Side-chain replacements in a minibinder against Pseudomonas FMN reductase

A loop histidine of the target, the NADPH-dependent FMN reductase from Pseudomonas, lay against the third helix of a 93-residue minibinder. The site around it mixed nonpolar side chains with acidic and basic ones.

Target sequence: MLVVSLSGSPSPKSRSGVVLAHASRWLQSHGVEVTTLRIRDFNAEDLLFARFDSPQVLEFIEAVRQADGLLIGTPVYKASFSGALKTLLDLLPERALHGKVVLPLATGGSIAHMLAVDYALKPVLSALKSQEVLHGIFAIDTQISYDDNEEGGTLDEILTERLHEGLEHFHHGLQRRLQARHKQAGGHLQLAL

Starting binder sequence: SGLAAEGMAKIARQRQLLQEMAPGIDEFQPQQRPVYQAKIDEFYAIADELQVVIDEMEAAAGDDEEALAEVEYQRGYLRLYKYYVRLIEAQVQ

Predicted starting complex, target first:
């Protein structure tokens, strides 16, 4: 099972990055291969000017095509996901997320924006034909502490419990996708779920 | 299904309670605590009712994949919205 972890933060030190790093470690400990992509590592002009033939953009498109699921992390900016994330998502093919499991993660300074994922990001993912966008997670900044590493830190107990619940559901979704792929390949499917 | 429609109505009411509490939370004043507590209490009462509905939906679903997907969808909202209410509770204490 292959997952793309997409960081939508323009900052190298970000709370959404800490949450994504915890999620990636959990998935890896459960036998999932994780490819991490960060918006800040892309050439900014390629994203801003929609250069679909950029080598970095083509690699991103191929990584998404191969993935069974995506983790999408973003800071909340202006009650929405980051504009930087949108510039990359806009370069995906029309059906790029079809049949993939998506878990959105957002962090912000105010719980007034705890529904930001539902209002802003889910419609974009739906337009990319994702059929299994899981209930996303908003984390408030005070639940997340940095350590000395770029994306290192700790999550409070309440966020950790919620994140693990979301990741268990996500992992189960990956298993259902794998089962569906075996069925479409014309073999007998022996998995009991 | 009548159960599925009932469950979604409860989720919609919980979302409405969150929408009423969230926008003003940064300007929370102690004299508002009784109003917030009343909405939190209603949220948890609905959460208990929704859990019963979800359990009944799951029992009725058997091996029906579409029905089980609806169970997971509503259970996901129940878990997510409980987490959000806990964030609100922590801030208004």
């Amino acid at each position: 099972m292959l997952v793309v972890s997409l960081s939508g933060s323009p900052s190298p030190k970000s709370r959404s990055g800490v949450v994504l790093a915890h999620a990636s470690r959990w998935l890896q400990s459960h036998g999932v291969e994780v490819t991490t992509l960060r918006i800040r590592d892309f050439n900014a002009e390629d994203l801003l000017f929609a250069r679909f033939d950029s080598p970095q953009v083509l690699e991103f498109i191929e990584a998404v095509r191969q993935a069974d699921g995506l983790l999408i992390g973003t800071p909340v900016y202006k009650a929405s996901f980051s504009g930087a994330l949108k510039t990359l998502l806009d370069l995906l093919p029309e059906r790029a997320l079809h049949g993939k499991v998506v878990l959105p993660l957002a962090t912000g300074g105010s719980i007034a924006h705890m529904l930001a994922v539902d209002y802003a990001l889910k419609p974009v993912l739906s337009a990319l034909k994702s059929q299994e966008v899981l209930h996303g997670i908003f984390a408030i900044d005070t639940q997340i502490s940095y350590d000395d590493n770029e994306e290192g830190g700790t999550l409070d107990e309440i966020l950790t419990e919620r994140l693990h619940e979301g990741l268990e559901h996500f992992h189960h979704g990956l298993q259902r996708r794998l089962q569906a792929r075996h069925k479409q390949a014309g073999g007998h499917l022996q998995l009991a779920l | 299904s009548g159960l599925a429609a009932e469950g979604m109505a409860k989720i919609a009411r919980q979302r409405q309670l969150l929408q009423e509490m969230a926008p003003g939370i940064d300007e929370f004043q102690p004299q508002q605590r009784p109003v917030y507590q009343a909405k939190i209490d209603e949220f948890y009462a609905i959460a208990d009712e929704l859990q019963v509905v979800i359990d009944e939906m799951e029992a009725a679903a058997g091996d029906d994949e579409e029905a089980l997907a609806e169970v997971e969808y509503q259970r996901g909202y129940l878990r997510l919205y409980k987490y959000y209410v806990r964030l609100i509770e922590a801030q208004v204490q």

All structures and binding outcomes described here were computed predictions, and none was measured.

In the starting model, binder Y73, Y77 and L80 surrounded that histidine, target H135. Farther along helix 3, binder Y83, Y84, L87 and I88 covered largely nonpolar target surface, while binder E72 and R86 formed salt bridges. Helix 1 and the loop after it met target S110, I111, A112 and Y119. Each step applied replacements to the best design so far, called the reference, and was judged against it. All replacements were in the binder.

Step 1. With D26M+Y77E applied, binding to the target was predicted to be reduced. Binder D26, in a loop, had hydrogen-bonded to target S110, whereas methionine only rested against it. In helix 3, E77 kept the tyrosine's contacts with target H135 and added a hydrogen bond, but binder Y73 lost its backbone hydrogen bond to that histidine, and binder Q91 left target I111. The losses may have outweighed the new bond, though the two replacements could not be judged separately. The starting design remained the reference.

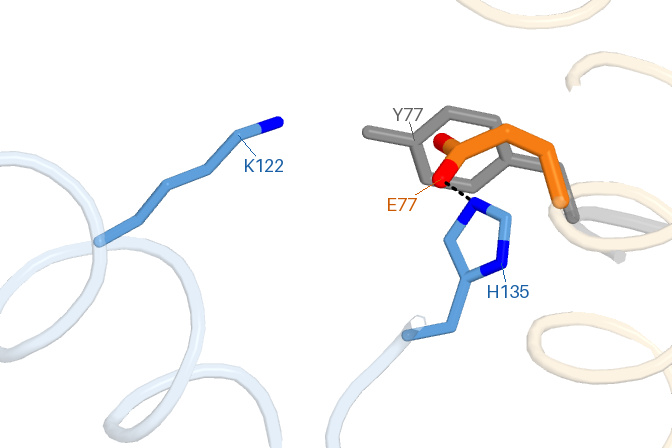
Y77E beside target K122 and H135, with the old side chain in gray, the new one in orange and target residues in blue. Dashes in these pictures mark polar contacts in a single prediction; the text follows the consensus of the predictions, so the two can differ.

Step 2. Mutant: E72Y+Y83V; predicted classification: strongly affinity-reducing. The binder could not be placed reliably, so only the old contacts offered clues. In helix 3, binder E72 had formed a salt bridge with target R176. Binder Y83 had lain against target I158, L159 and R162 while hydrogen-bonding to Q143 and the F138 backbone. Tyrosine lacked the charge for the first role and valine the reach and hydroxyl for the second, so two anchors were probably weakened at once. The pair was dropped.

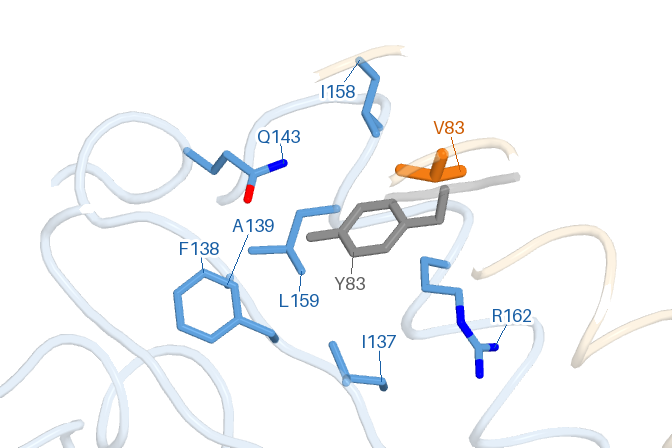
Y83V with target residues including F138, Q143, I158 and R162.

Step 3. Note re A22F+L80Y: weakened predicted affinity for the target. In helix 1, F22 extended the alanine's contact with target A112 to M114 and L115. In helix 3, Y80 stayed on target H135 but gave up the leucine's contact with R162 and hydrogen-bonded to D118. Hydrogen bonds from binder Q19 to target Y119 and from binder Y84 to the target M114 backbone disappeared. The larger rings may have gained surface at the cost of their neighbors' fit, and neither was kept.

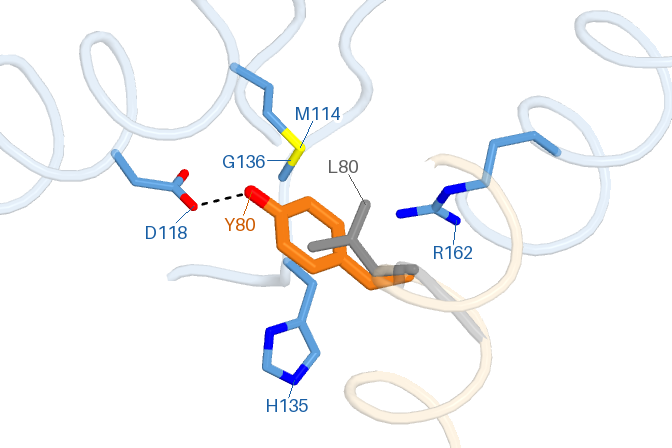
L80Y among target M114, D118, H135, G136 and R162.

Step 4. The complex formed by the target and the binder bearing Y84H+I88E was predicted to be much looser than with the reference. No dependable bound arrangement emerged. In helix 3, binder Y84 had covered target M114, L115 and F138 and hydrogen-bonded to the M114 backbone, while binder I88 had also touched M114. A smaller, more polar ring and a carboxylate probably suited this greasy patch poorly, since burying an unpaired charge is costly. The reference stood.

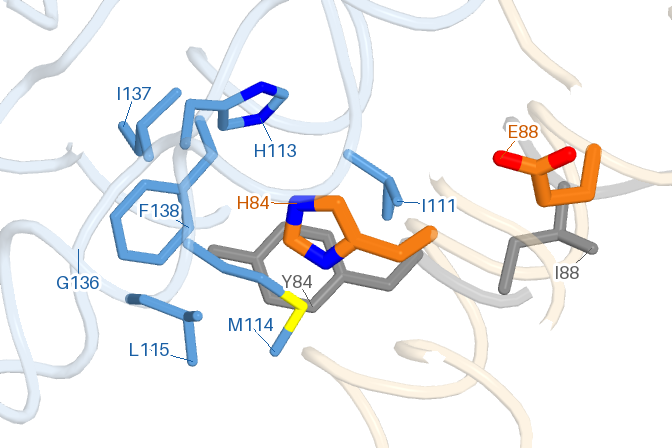
Y84H+I88E with target residues including I111, M114, L115 and F138.

Step 5. Annotation for Q19F+E72Q: affinity-reducing, as computed. In helix 1, F19 exchanged the glutamine's hydrogen bond to target Y119 for nonpolar contact with L115 and Y119. Binder Q72 still reached target R176, but through a neutral hydrogen bond in place of a salt bridge. Either the weaker attraction to the arginine or the missing bond to the tyrosine could have accounted for the decline. Both replacements were discarded.

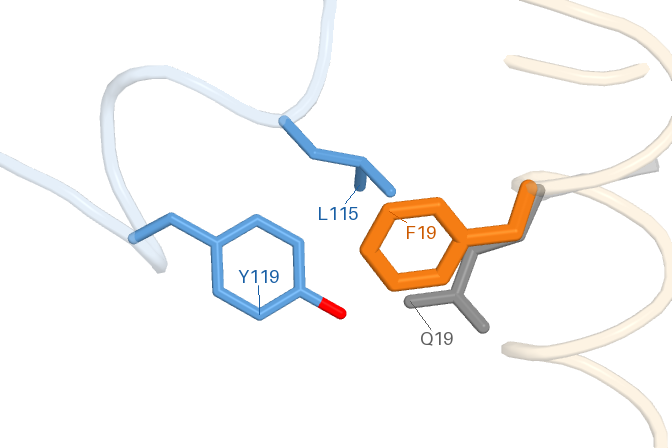
Q19F next to target L115 and Y119.

Step 6. With Q19W+E72N applied, binding was expected to be greatly reduced. The model offered no trustworthy placement from which to read new contacts. Asparagine was uncharged and shorter than the glutamate that had paired with target R176, and tryptophan was far bulkier than the glutamine that had bonded to target Y119. These larger departures at the same positions as in step 5 plausibly explained the larger loss. Neither was carried forward.

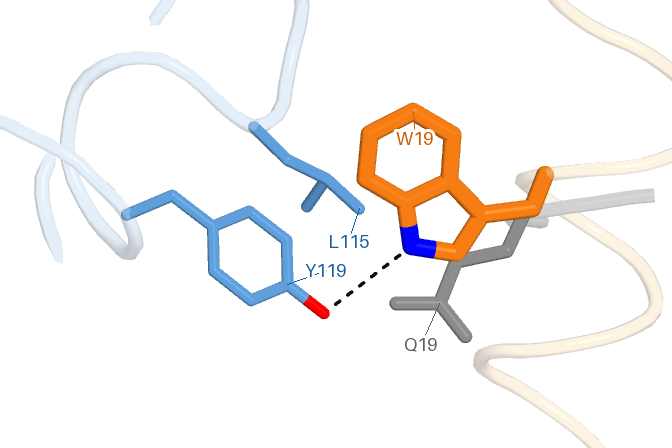
Q19W next to target L115 and Y119.

Step 7. Mutant: G2S+V52A; predicted classification: affinity-enhancing. Neither position, in helices 1 and 2 respectively, had a persistent contact with the target before or after. Elsewhere, binder Y83 picked up target I137 and binder Y73 stopped resting against target H135, but these shifts did not clearly explain the gain. An effect on the binder's own fold was possible, since serine and alanine generally suit helices better than glycine and valine, respectively. This design became the reference.

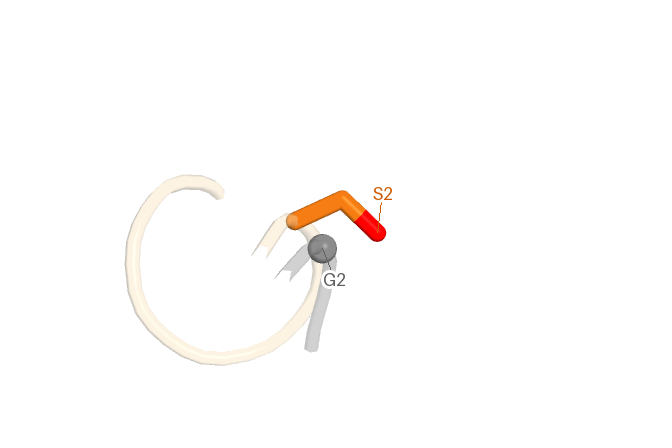
G2S, with no target residue near enough to be drawn.

Step 8. Note re G76N+Y83F: sharply weakened modelled affinity for the target. In helix 3, binder G76 had only grazed target H135, and asparagine lay against target H169 instead. Binder F83 retained target I158, L159 and R162, but without a hydroxyl it lost the hydrogen bonds to Q143 and the F138 backbone, along with its packing against I137 and F138. The salt bridge from binder R86 to target E161 also went. The missing hydroxyl was a plausible cause, consistent with step 2, although N76 could have contributed. The reference was unchanged.

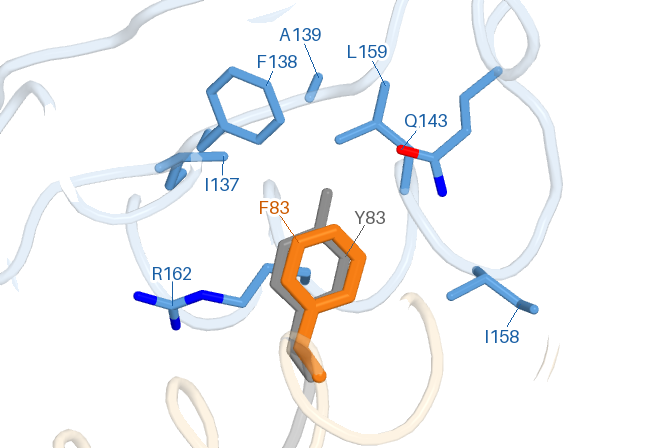
Y83F with target residues including I137, F138, Q143, I158 and R162.

Step 9. The modelled complex with the binder bearing G76T+L87I was likely looser than with the reference. Binder T76 settled against target H135, and I87, late in helix 3, added target I140 and Q143 to the leucine's contact with I111. Binder R79 also gained a salt bridge to target E165. However, binder A22 and I25 both left target A112, and binder Y73 lost its backbone hydrogen bond to target H135. The two β-branched side chains may have altered how the helices sat on the target. They were not retained.

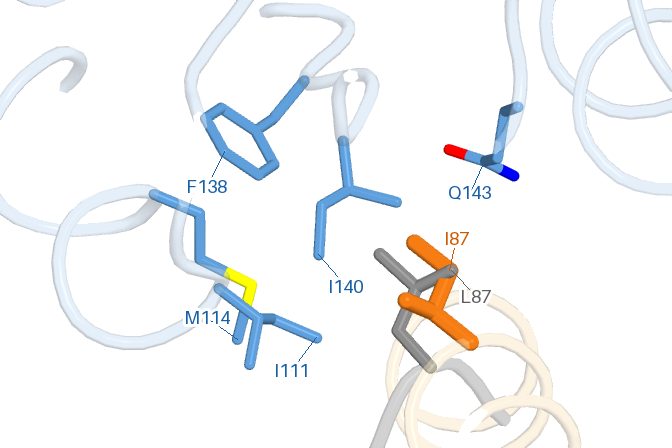
L87I among target I111, M114, F138, I140 and Q143.

Step 10. Annotation for I25M+L80W: strongly affinity-reducing in the prediction. At the end of helix 1, M25 kept the isoleucine's contact with target I111 but lost A112. Binder W80 spread over target L115, D118 and H135 and hydrogen-bonded to the G136 backbone, leaving R162. As in step 3, a large ring at position 80 found new partners while abandoning the arginine, which suggested a poor exchange, though M25 may have shared the cost. The pair was dropped.

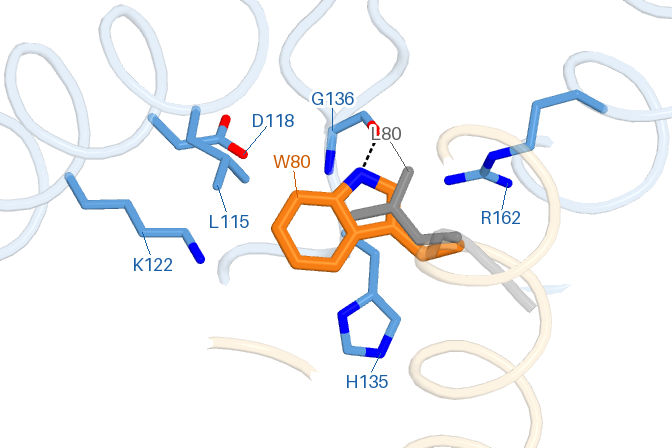
L80W with target residues including L115, D118, H135, G136 and R162.

Step 11. With P23D+L80E applied, binding to the target was predicted to be greatly enhanced. Binder E80 stayed against target H135 and turned the leucine's simple contact with R162 into a salt bridge. In helix 1, P23 had only brushed target A112, and aspartate made no lasting contact. Binder R15 gained a salt bridge to target D118, and binder A69 met target R176. The gain came despite the loss of hydrogen bonds between binder Y73 and target H135 and between binder Y83 and the target F138 backbone. Charge pairing was the most direct explanation, but removing a proline from a helix may also have helped. This design, still carrying G2S+V52A, became the reference.

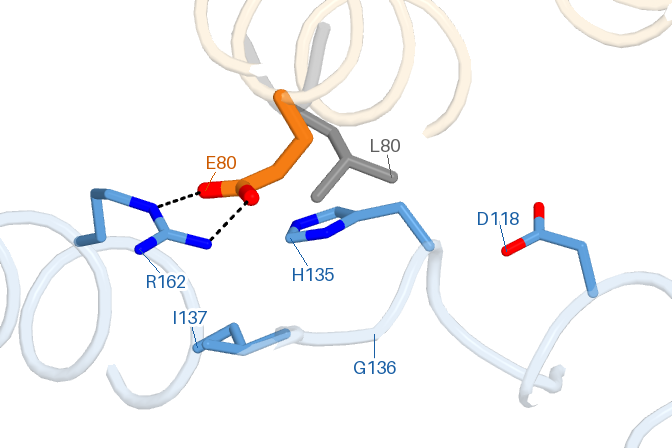
L80E among target D118, H135, G136, I137 and R162.

Step 12. Mutant: E72D+Y81H; computed classification: strongly affinity-reducing. Binder D72 kept the salt bridge to target R176 and the contact with H169, but lost the glutamate's packing and hydrogen bond with H172. Also in helix 3, binder Y81 had hydrogen-bonded to target D118, whereas histidine found no stable partner. Binder Y73 came away from target V133, L134 and H169. Both new side chains were shorter, which suggested that reach mattered even where charge was preserved. Neither was kept.

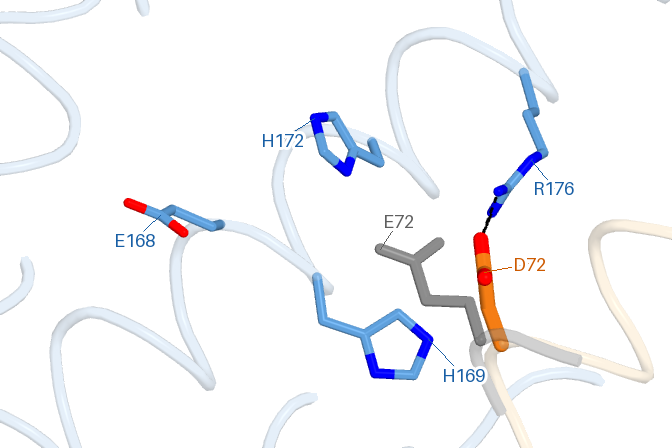
E72D facing target E168, H169, H172 and R176.

Step 13. Note re Q14M+E80Q: weakened predicted affinity for the target. Position 14, in helix 1, had no regular contact with the target in either form. Binder Q80 remained on target H135 but lost the R162 salt bridge, hydrogen-bonding to D118 and the G136 backbone instead. Binder R15 also lost its salt bridge to target D118. Because glutamine is nearly the same size as glutamate, this was the clearest indication that the charge at position 80 mattered, although an indirect effect of M14 was not excluded. The reference stood.

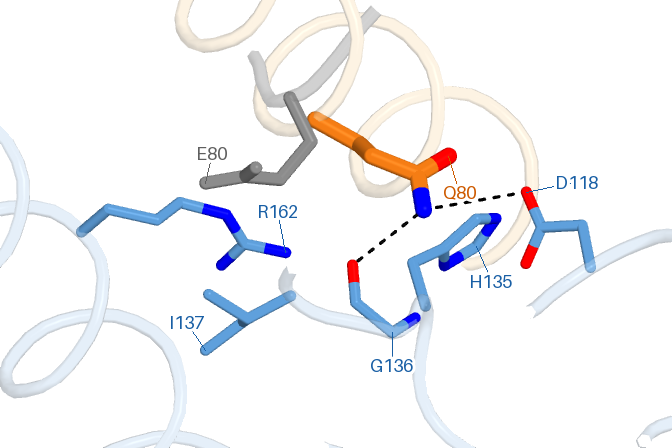
E80Q among target D118, H135, G136, I137 and R162.

Step 14. The complex with the binder bearing Q19L+E80K was predicted to be far looser than with the reference. The binder moved on the target. Its K80 gave up target R162 and paired with D118, which put it close to the positive charge of target K122. Binder L19 kept target L115 but lost Y119, and binder R15 lost both D118 and Y119 of the target. The lysine may have competed with binder R15 for the same aspartate while being repelled by nearby basic residues, and the leucine may have added to the loss. Both were discarded.

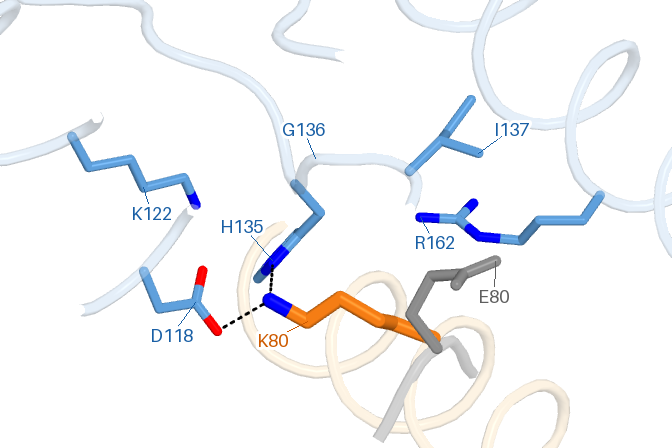
E80K with target residues including D118, K122, H135 and R162.

Step 15. Annotation for R15K+G76D: roughly affinity-neutral, as modelled. In helix 1, K15 still lay against target D118 and Y119 but lacked the arginine's salt bridge. Binder D76 touched and hydrogen-bonded to target H169, which glycine had not reached. Binder Y84 switched its hydrogen bond from the backbone of target F138 to that of M114, and binder Y73 left target V133 and L134. Gains and losses may have cancelled, or each may have been small. The reference was retained.

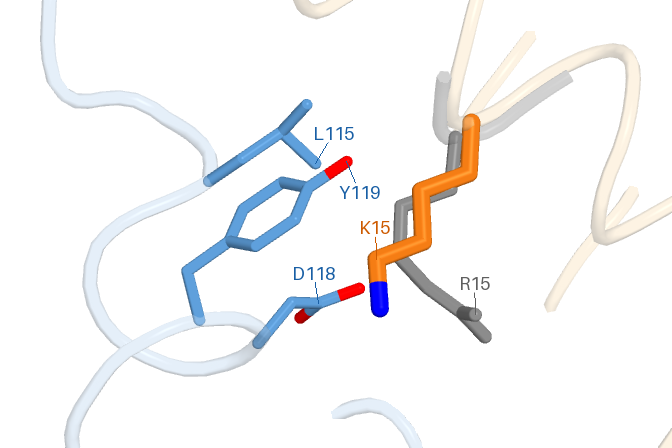
R15K beside target L115, D118 and Y119.

Step 16. With Q16Y+E65T applied, predicted binding was approximately maintained. Position 16, in helix 1, only skimmed target Y119 as either glutamine or tyrosine. In helix 3, binder E65 had made marginal contact with target R176 and Q179, and threonine made none that persisted. Both positions apparently lay too near the rim of the interface for these replacements to matter, and they were not adopted.

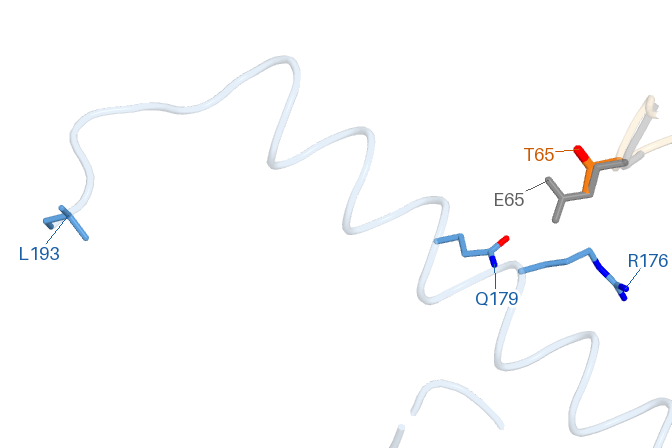
E65T with target R176, Q179 and L193.

The best design overall was the one from step 11, G2S+P23D+V52A+L80E. It was predicted to bind far better than the starting design, and its interface was modelled with confidence.

Final binder sequence: SSLAAEGMAKIARQRQLLQEMADGIDEFQPQQRPVYQAKIDEFYAIADELQAVIDEMEAAAGDDEEALAEVEYQRGYLREYKYYVRLIEAQVQ

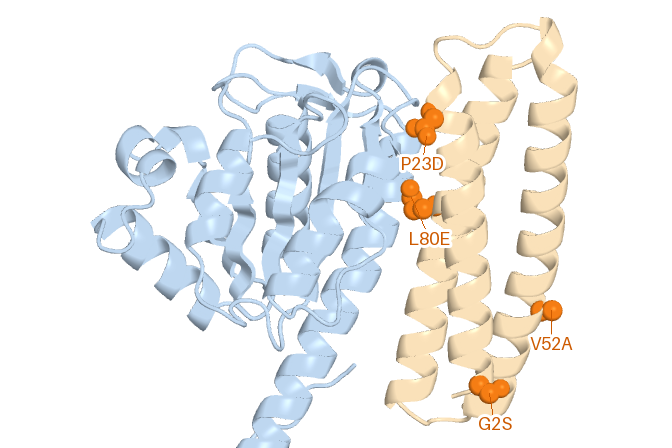
The whole final complex, with the target in pale blue, the binder in pale orange and the side chains of G2S+P23D+V52A+L80E as orange spheres.

Taken together, the predictions favored a binder whose helix 3 met the target's arginines with glutamates, although replacements always came in pairs and each single-position preference was therefore an inference. Binder position 80 was best served by glutamate, lying on target H135 and paired with R162. Designs with tyrosine, tryptophan, glutamine or lysine there all traded target R162 for D118 and fared worse than their references. Position 72 also favored glutamate, which had the charge for target R176 and the length for H172. In the final model, target D118 was engaged by binder R15 and Y81, though lysine at 15 was tolerated alongside G76D.

On the nonpolar part of the site, the predictions favored tyrosines that could both pack and hydrogen-bond: binder Y83 against target I158 and R162 with a bond to Q143, and binder Y84 over target M114, L115 and F138. Binder A22, I25, L87 and I88 supplied aliphatic cover for target I111, A112, M114 and I140, while no design that replaced the polar binder residues Q19 or D26 with a hydrophobic one did as well. The changes to avoid were bulk or positive charge at binder position 80, loss of the acid at 72 or 80, shorter side chains at 72 and 81, loss of the hydroxyl at 83, and more polar residues facing target M114. Added contacts did not by themselves improve predicted binding when established ones were lost in exchange.